# Fitting a nanobody to ammonia monooxygenase

A histidine marks the centre of this site on ammonia monooxygenase. It lies in a strand, and its neighbours on both sides offered their backbones as hydrogen-bond partners to the starting nanobody's third binding loop, CDR3.

Target sequence: MSGFVRLSPVLERSGDKIFFECPGCQMLHGINVESDAYPRWTWNGSVDRPTFQPSVLVRYPWRLLASGEREQVTCHSFVTDGRIQFLDDCTHALAGQTVDLPELES

Starting nanobody: QLQLQESGPGLVKPSETLSLTCTVSGGYGSISGFYWGWIRQPPGKGLEWIGHITPDGITYYNPSLENRVTISVDTSKNQFSLKLSSVTAADTAVYYCARLGLGIVTGTWTLYRGQGTLVTVSS

Here is the predicted structure of the unmutated complex.
Amino acid sequence: MSGFVRLSPVLERSGDKIFFECPGCQMLHGINVESDAYPRWTWNGSVDRPTFQPSVLVRYPWRLLASGEREQVTCHSFVTDGRIQFLDDCTHALAGQTVDLPELES
Amino acid sequence: QLQLQESGPGLVKPSETLSLTCTVSGGYGSISGFYWGWIRQPPGKGLEWIGHITPDGITYYNPSLENRVTISVDTSKNQFSLKLSSVTAADTAVYYCARLGLGIVTGTWTLYRGQGTLVTVSS
């Protein structure tokens, strides 16, 4: 049994962190909403239509692709009312777009 | 699609070494060029980062575990592994291997994880 607890179709929790699927990265993003550890996001408490503040920023210095090319990755978004808005500095295909948070895999 | 599968013994005796392997498959499946690592969740507790290896092959470990942990990669088998020595009951947890994208600036955890495997430390 996974140590992640499903809160809704779009959120799951593990400890003090809330996780959602990022459709731009195709990975989960986990943010601290409860512990006193820095940094901490404010959460509107909605499991179905979450809002988190401030923005969620994920940045790598680079990663090596299977082709041998190096890719510098930035994913920068606001999660508001169950939607994820990607800012223009994202390096993935959803840069500048706003979409619904995808449902998590079962 | 990327697949991560943990394997290894589910029961380990105190003072021995916990040893897990993660097999990476699907998609391009190459272990090079990504951050790979291990996380765990002890019963009733929060998620704990164990450590990871960078695309450059440099390992980083949770300071609370660093004297007992080794993460290694076998690119020929498309696998990476965890060894945790001198285990006690406190090391009982669900262990996950993962592709990690650490939120270096903001502390955001980013991960694609396997199913998880329970490892129990018991006599």

All structures and outcomes here came from computed models of the complex, not from measurements. Numbering runs sequentially along each chain and follows no antibody scheme.

At the start, binder W109 and L111 paired backbone to backbone with target G30 and L28, while binder T110 hydrogen-bonded to the histidine, H29. The nanobody's framework also took part, packing against target F4 and forming a salt bridge from R113 to target E12.

## D56M and G103W

The first variant, D to M at position 56 with G to W at position 103, underperformed the starting design in silico. Binder D56 had rested against target W62, while G103 had no steady partner. The variant could not be placed confidently on the target, so the contacts did not reveal which substitution was responsible.

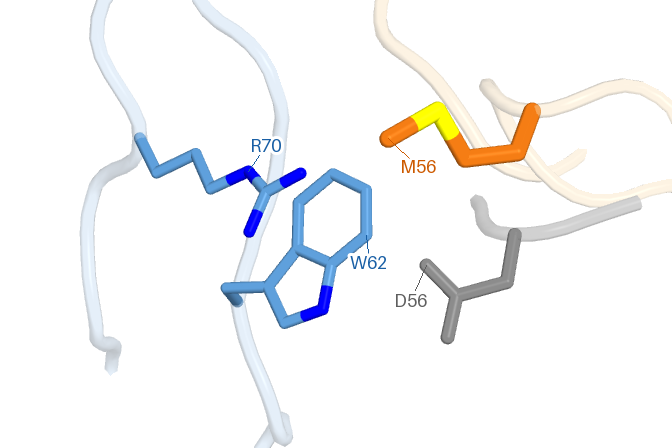
D to M at position 56 is shown near target W62 and R70, with the old side chain gray, the new one orange and target residues blue. In every panel, a dashed line is a polar contact in that particular model; some don't hold up in repeat predictions, and the text doesn't count them.

## T106I and T110Q

Combining T to I at position 106 with T to Q at position 110 also underperformed the start. Binder T106 had hydrogen-bonded to the backbone of target L57, and T110 to target H29. No reliable pose emerged. Both substitutions removed a hydroxyl held close to the backbone, which may have cost those bonds.

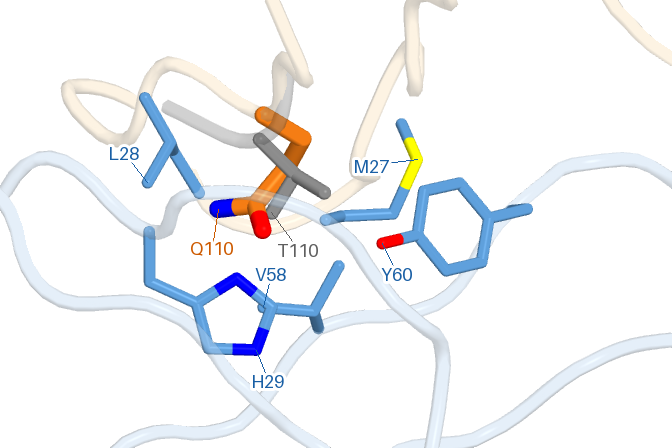
T to Q at position 110 is shown with target M27, H29 and V58.

## L100H, G101A and L102I

With L to H at position 100, G to A at position 101 and L to I at position 102, the nanobody underperformed the start in silico. This stretch had only grazed target M27, R59 and Y60. Such light contacts, and an uncertain new pose, left the decline unexplained.

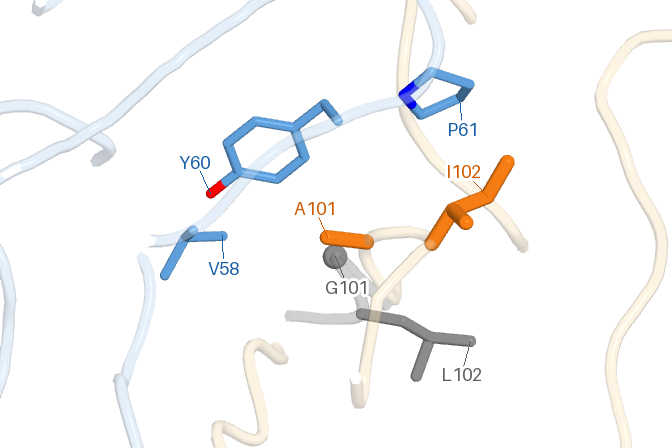
G to A at position 101 and L to I at position 102 appear beside target V58, Y60 and P61.

## G101K and W109D

G to K at position 101 and W to D at position 109 together underperformed the starting design. Binder W109 had lain against target K17, F19 and G30. Aspartate can make the same backbone bond but cannot cover that surface, a plausible cost. The lysine may also have contributed, and the variant's placement was unresolved.

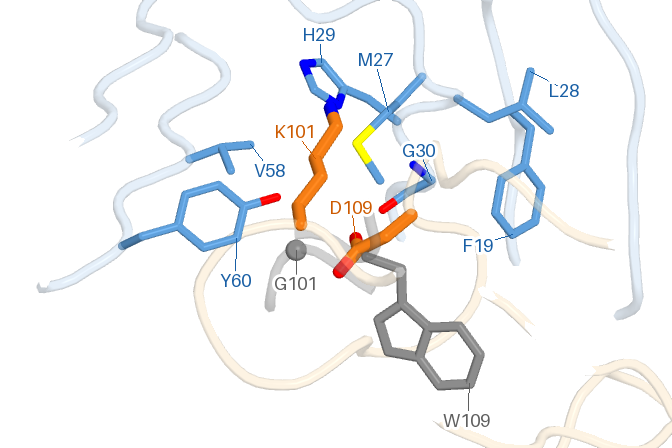
G to K at position 101 and W to D at position 109 are laid onto the earlier pose, near target F19, G30 and Y60.

## G33H, I104V and L111I

A variant carrying G to H at position 33, I to V at position 104 and L to I at position 111 underperformed the start in silico. Binder G33 and L111 had made backbone bonds to target L64 and L28, while I104 had brushed target R59. Added bulk or branching near those bonds might have disturbed them, but there was no dependable pose to check.

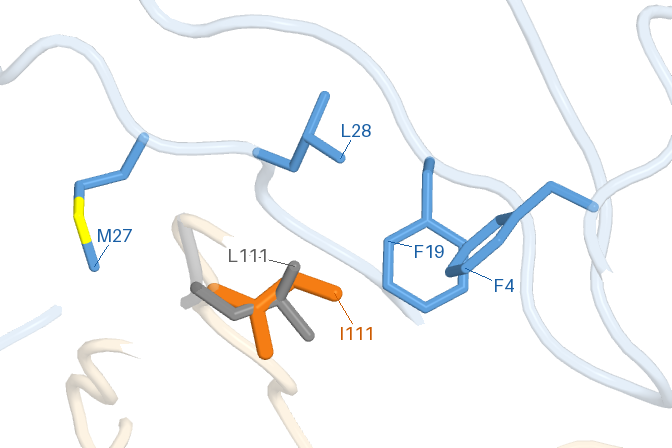
L to I at position 111 is shown among target F4, F19, M27 and L28.

## F34Y and T108V

F to Y at position 34, paired with T to V at position 108, far outperformed the start in silico. Binder T108 had touched target H29 and V58. Valine kept both and added target I31, W41 and V56. It has nearly threonine's shape, with a methyl replacing the hydroxyl, and probably suited this largely nonpolar pocket better.

Binder Y34 lost the contact that F34 had made with target R63. The contacts thus pointed to valine, although neither substitution was tested alone. Both were carried forward in the best design so far.

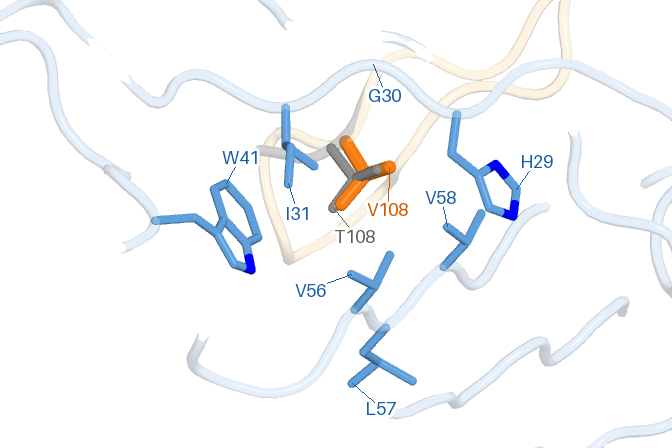
T to V at position 108 is shown with target H29, I31, W41, V56 and V58.

## G33W, L102M and T106W

The next variant introduced G to W at position 33, L to M at position 102 and T to W at position 106, and greatly underperformed the best design so far. Binder G33 and L102 had made only glancing contacts, whereas T106 had bonded to the backbone of target L57. Losing that bond or accommodating two large rings could explain why no convincing pose was found.

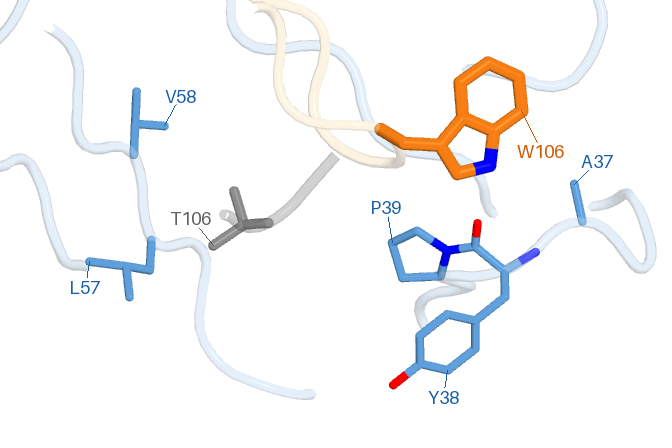
T to W at position 106 is laid onto the earlier pose, beside target Y38, P39 and L57.

## G101E, G107Q and V108L

Substituting G to E at position 101, G to Q at position 107 and V to L at position 108 gave a variant that underperformed by a wide margin in silico. Leucine may have been too long for valine's pocket by target W41 and V56. Replacing two glycines could also have restricted the loop, and the uncertain pose left both readings open.

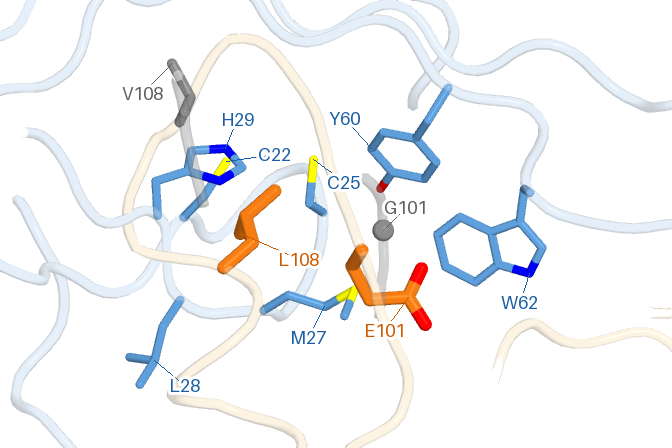
V to L at position 108 and G to E at position 101 are laid onto the earlier pose, with target M27, H29 and Y60.

## G101R, G107Y and L111R

G to R at position 101, G to Y at position 107 and L to R at position 111 together fell far short, underperforming the best design so far. Binder L111 had nestled against target F19 and L28, nonpolar neighbours that would be expected to disfavor a charge. With three substitutions and no trustworthy pose, this remained an inference.

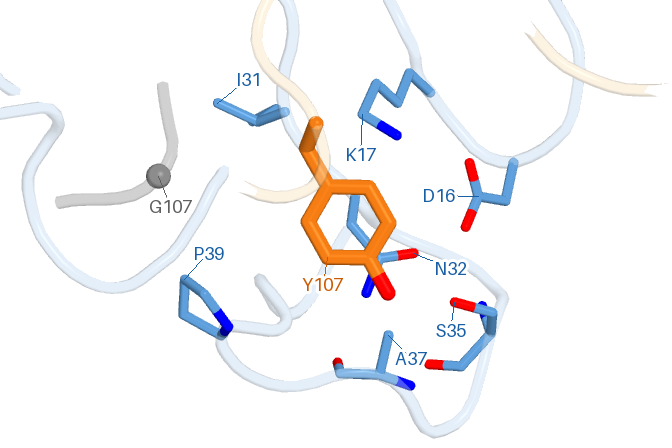
G to Y at position 107 is laid onto the earlier pose, near target K17, I31 and P39.

## G29V, G101F and G103D

The variant with G to V at position 29, G to F at position 101 and G to D at position 103 strongly outperformed the best design so far in silico. Where binder G101 had skimmed the surface, F101 lay against target V58, Y60 and P61. Aromatic rings pair well with tyrosine and proline, so this patch probably suited phenylalanine. Binder D103 touched target V58 and hydrogen-bonded to the backbone of R59, while V29 found no steady partner.

The pose also shifted. Binder I31 and Y34 reached target P61, and binder L47 gained a backbone bond with target F4, while framework contacts with target G3 and S14 were given up. No single substitution could be credited, and all three were carried forward.

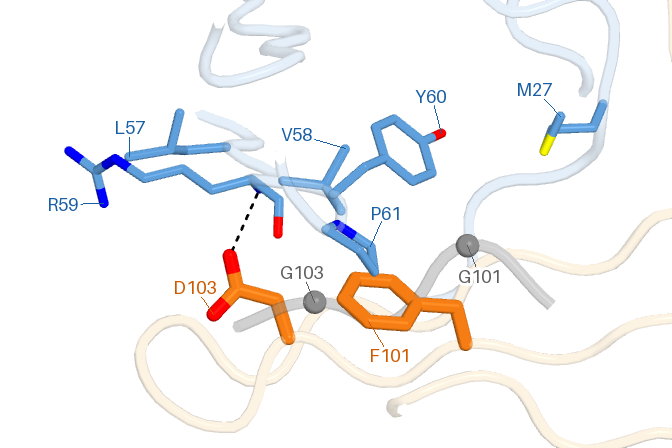
G to F at position 101 and G to D at position 103 are shown along target V58, R59, Y60 and P61.

## F101W, G107Y and Y112V

Against this new reference, F to W at position 101, G to Y at position 107 and Y to V at position 112 underperformed heavily in silico. Binder W101 kept target Y60 and P61 and bonded to the R59 backbone, but lost V58. Binder Y107 reached target P39, V112 still met target M27, and binder I31 lost target P61. The new contacts apparently did not make up for the disturbed packing.

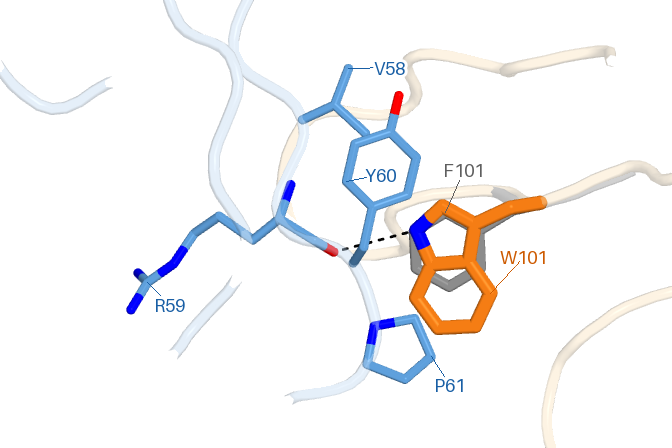
F to W at position 101 is shown with target V58, R59, Y60 and P61.

## I31M, F101Q and V108L

I to M at position 31, F to Q at position 101 and V to L at position 108 produced a variant that greatly underperformed the best design so far. All three original side chains had made nonpolar contacts, two of them with target P61. No pose was reliable, but polar glutamine seemed a poor replacement for the ring, and leucine may again have crowded the pocket.

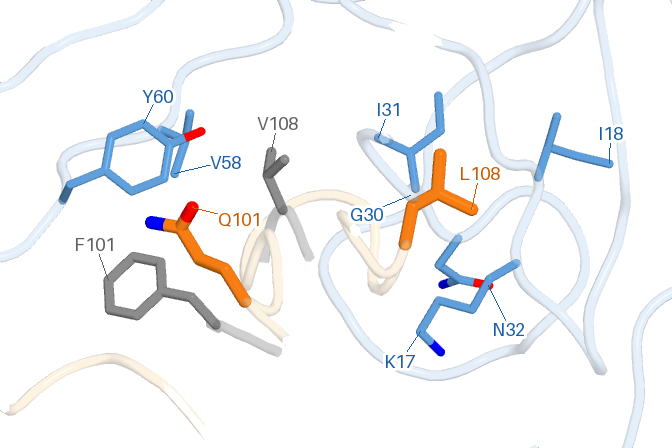
V to L at position 108 and F to Q at position 101 are laid onto the earlier pose, near target I31, V58 and Y60.

## D56S and V105E

With D to S at position 56 and V to E at position 105, the nanobody roughly matched the best design so far in silico. Neither original residue had a steady contact in that design. Binder E105 gained a salt bridge with target R59, but such pairs often repay little more than the cost of shedding water, which may explain the tie. Neither substitution was kept.

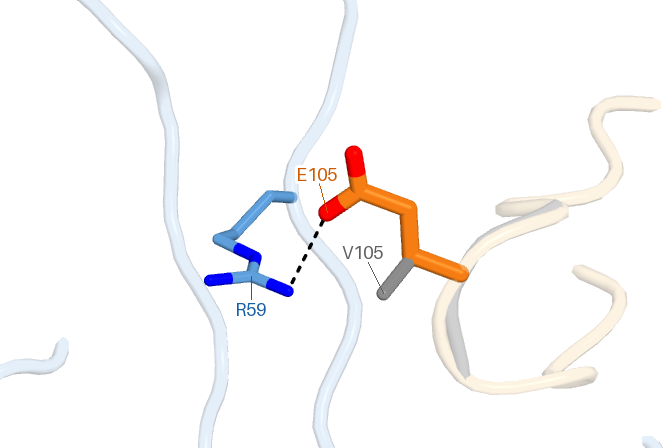
V to E at position 105 is shown with target R59.

## T54D and F101A

T to D at position 54 plus F to A at position 101 underperformed in silico. Binder position 54 had no steady contact before or after, whereas alanine gave up all the ring's contacts with target V58, Y60 and P61, making it the likelier cause. Target R59 gained a salt bridge from binder D103 and a contact from V105, which seemingly did not compensate.

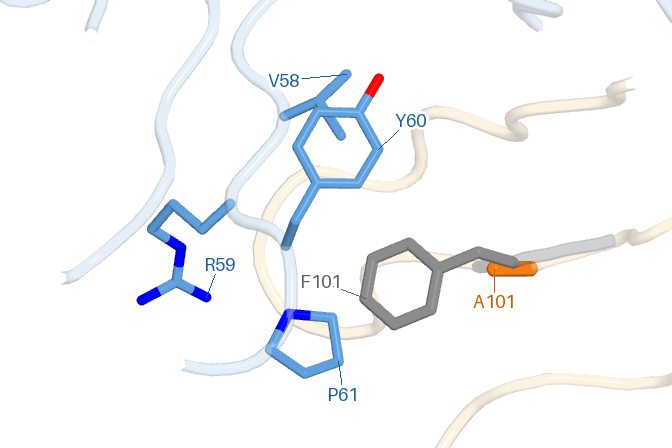
F to A at position 101 appears beside target V58, R59, Y60 and P61.

## Y34A and T110L

A variant bearing Y to A at position 34 and T to L at position 110 sharply underperformed the best design so far. Binder Y34 had leaned on target P61, and T110 had sat among target M27, V58 and Y60. Alanine may have been too short for one site, or leucine too bulky for the other, but the complex was too uncertain to tell.

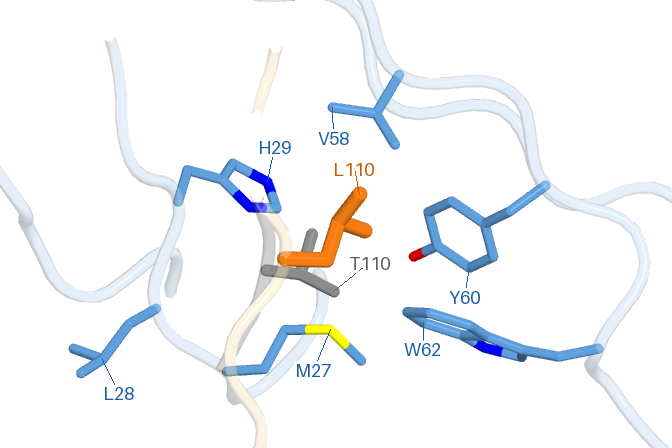
T to L at position 110 is shown among target M27, H29, V58 and Y60.

## I31D, D56S and F101G

Together, I to D at position 31, D to S at position 56 and F to G at position 101 underperformed by a large margin in silico. Binder D31 only brushed target P61, G101 lost the ring's contacts, and S56 remained without a partner. Binder D103 and V105 again gained contacts with target R59, yet uncovering the patch around P61 appeared to matter more.

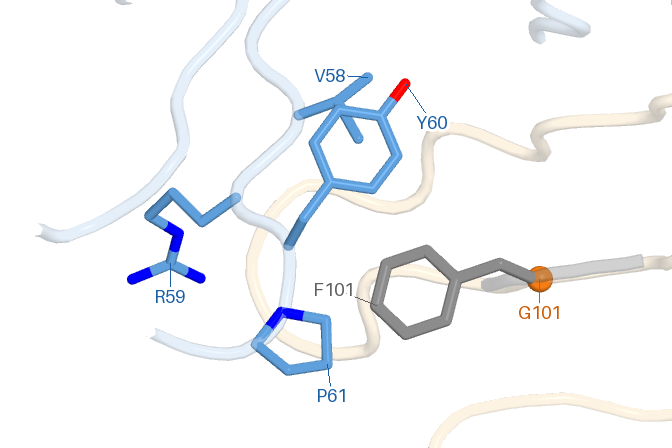
F to G at position 101 is shown with target V58, R59, Y60 and P61.

## T106Y, G107L and L111W

T to Y at position 106, G to L at position 107 and L to W at position 111 severely underperformed the best design so far. Binder T106 had held target L57, G107 had passed close to target P39 and W41, and L111 had fitted against target F4 and L28. Every substitution added bulk, so crowding was a reasonable guess, though no firm pose confirmed it.

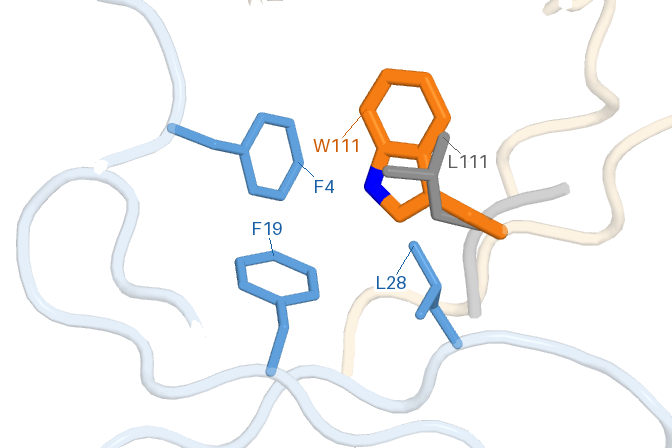
L to W at position 111 is shown near target F4, F19 and L28.

## I31D and F101A

Pairing I to D at position 31 with F to A at position 101 greatly underperformed in silico. Both original side chains had covered target P61, and the variant could not be placed with confidence. The same alanine had accompanied a smaller decline when binder I31 was intact, suggesting that the isoleucine helped hold this patch.

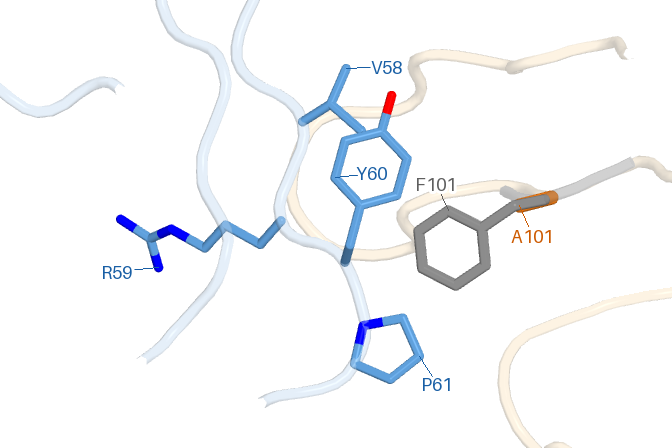
F to A at position 101 is drawn with target V58, R59, Y60 and P61.

## What this target wants from a binder

The best design overall came from the tenth variant and far outperformed the start in silico, with a confidently predicted interface. It carried G to V at position 29, F to Y at position 34, G to F at position 101, G to D at position 103 and T to V at position 108.

Final sequence: QLQLQESGPGLVKPSETLSLTCTVSGGYVSISGYYWGWIRQPPGKGLEWIGHITPDGITYYNPSLENRVTISVDTSKNQFSLKLSSVTAADTAVYYCARLFLDIVTGVWTLYRGQGTLVTVSS

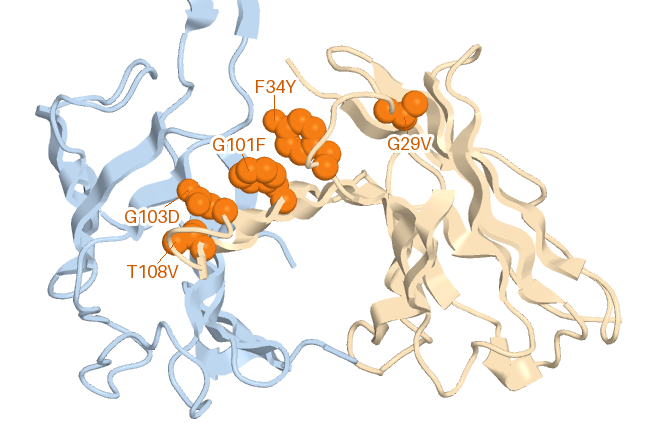
The whole final complex is shown with the target pale blue, the binder pale orange and side chains that differ from the start as orange spheres.

The predictions favored a CDR3 that hydrogen-bonded to the target's backbone, through binder W109 and L111 at target G30 and L28, T106 at target L57, and D103 at target R59. Along this stretch they favored a compact nonpolar valine at position 108, small threonines at 106 and 110, a broad aromatic at 109 and leucine at 111. Binder Y112 rested on target M27.

They also favored nonpolar cover for target V58, Y60 and P61, supplied by binder F101, with I31 and Y34 joining it on the proline. In the framework, binder I39, L47 and W49 held the target's N-terminus and R113 paired with target E12, although these positions were never varied.

The predictions disfavored variants that stripped the cover from target P61, put charges at binder positions 109 or 111, or added bulk at 106 to 108, 110 or 111. An extra salt bridge to target R59 brought no evident gain. Because substitutions always came in groups, each of these preferences remained an inference about predicted binding.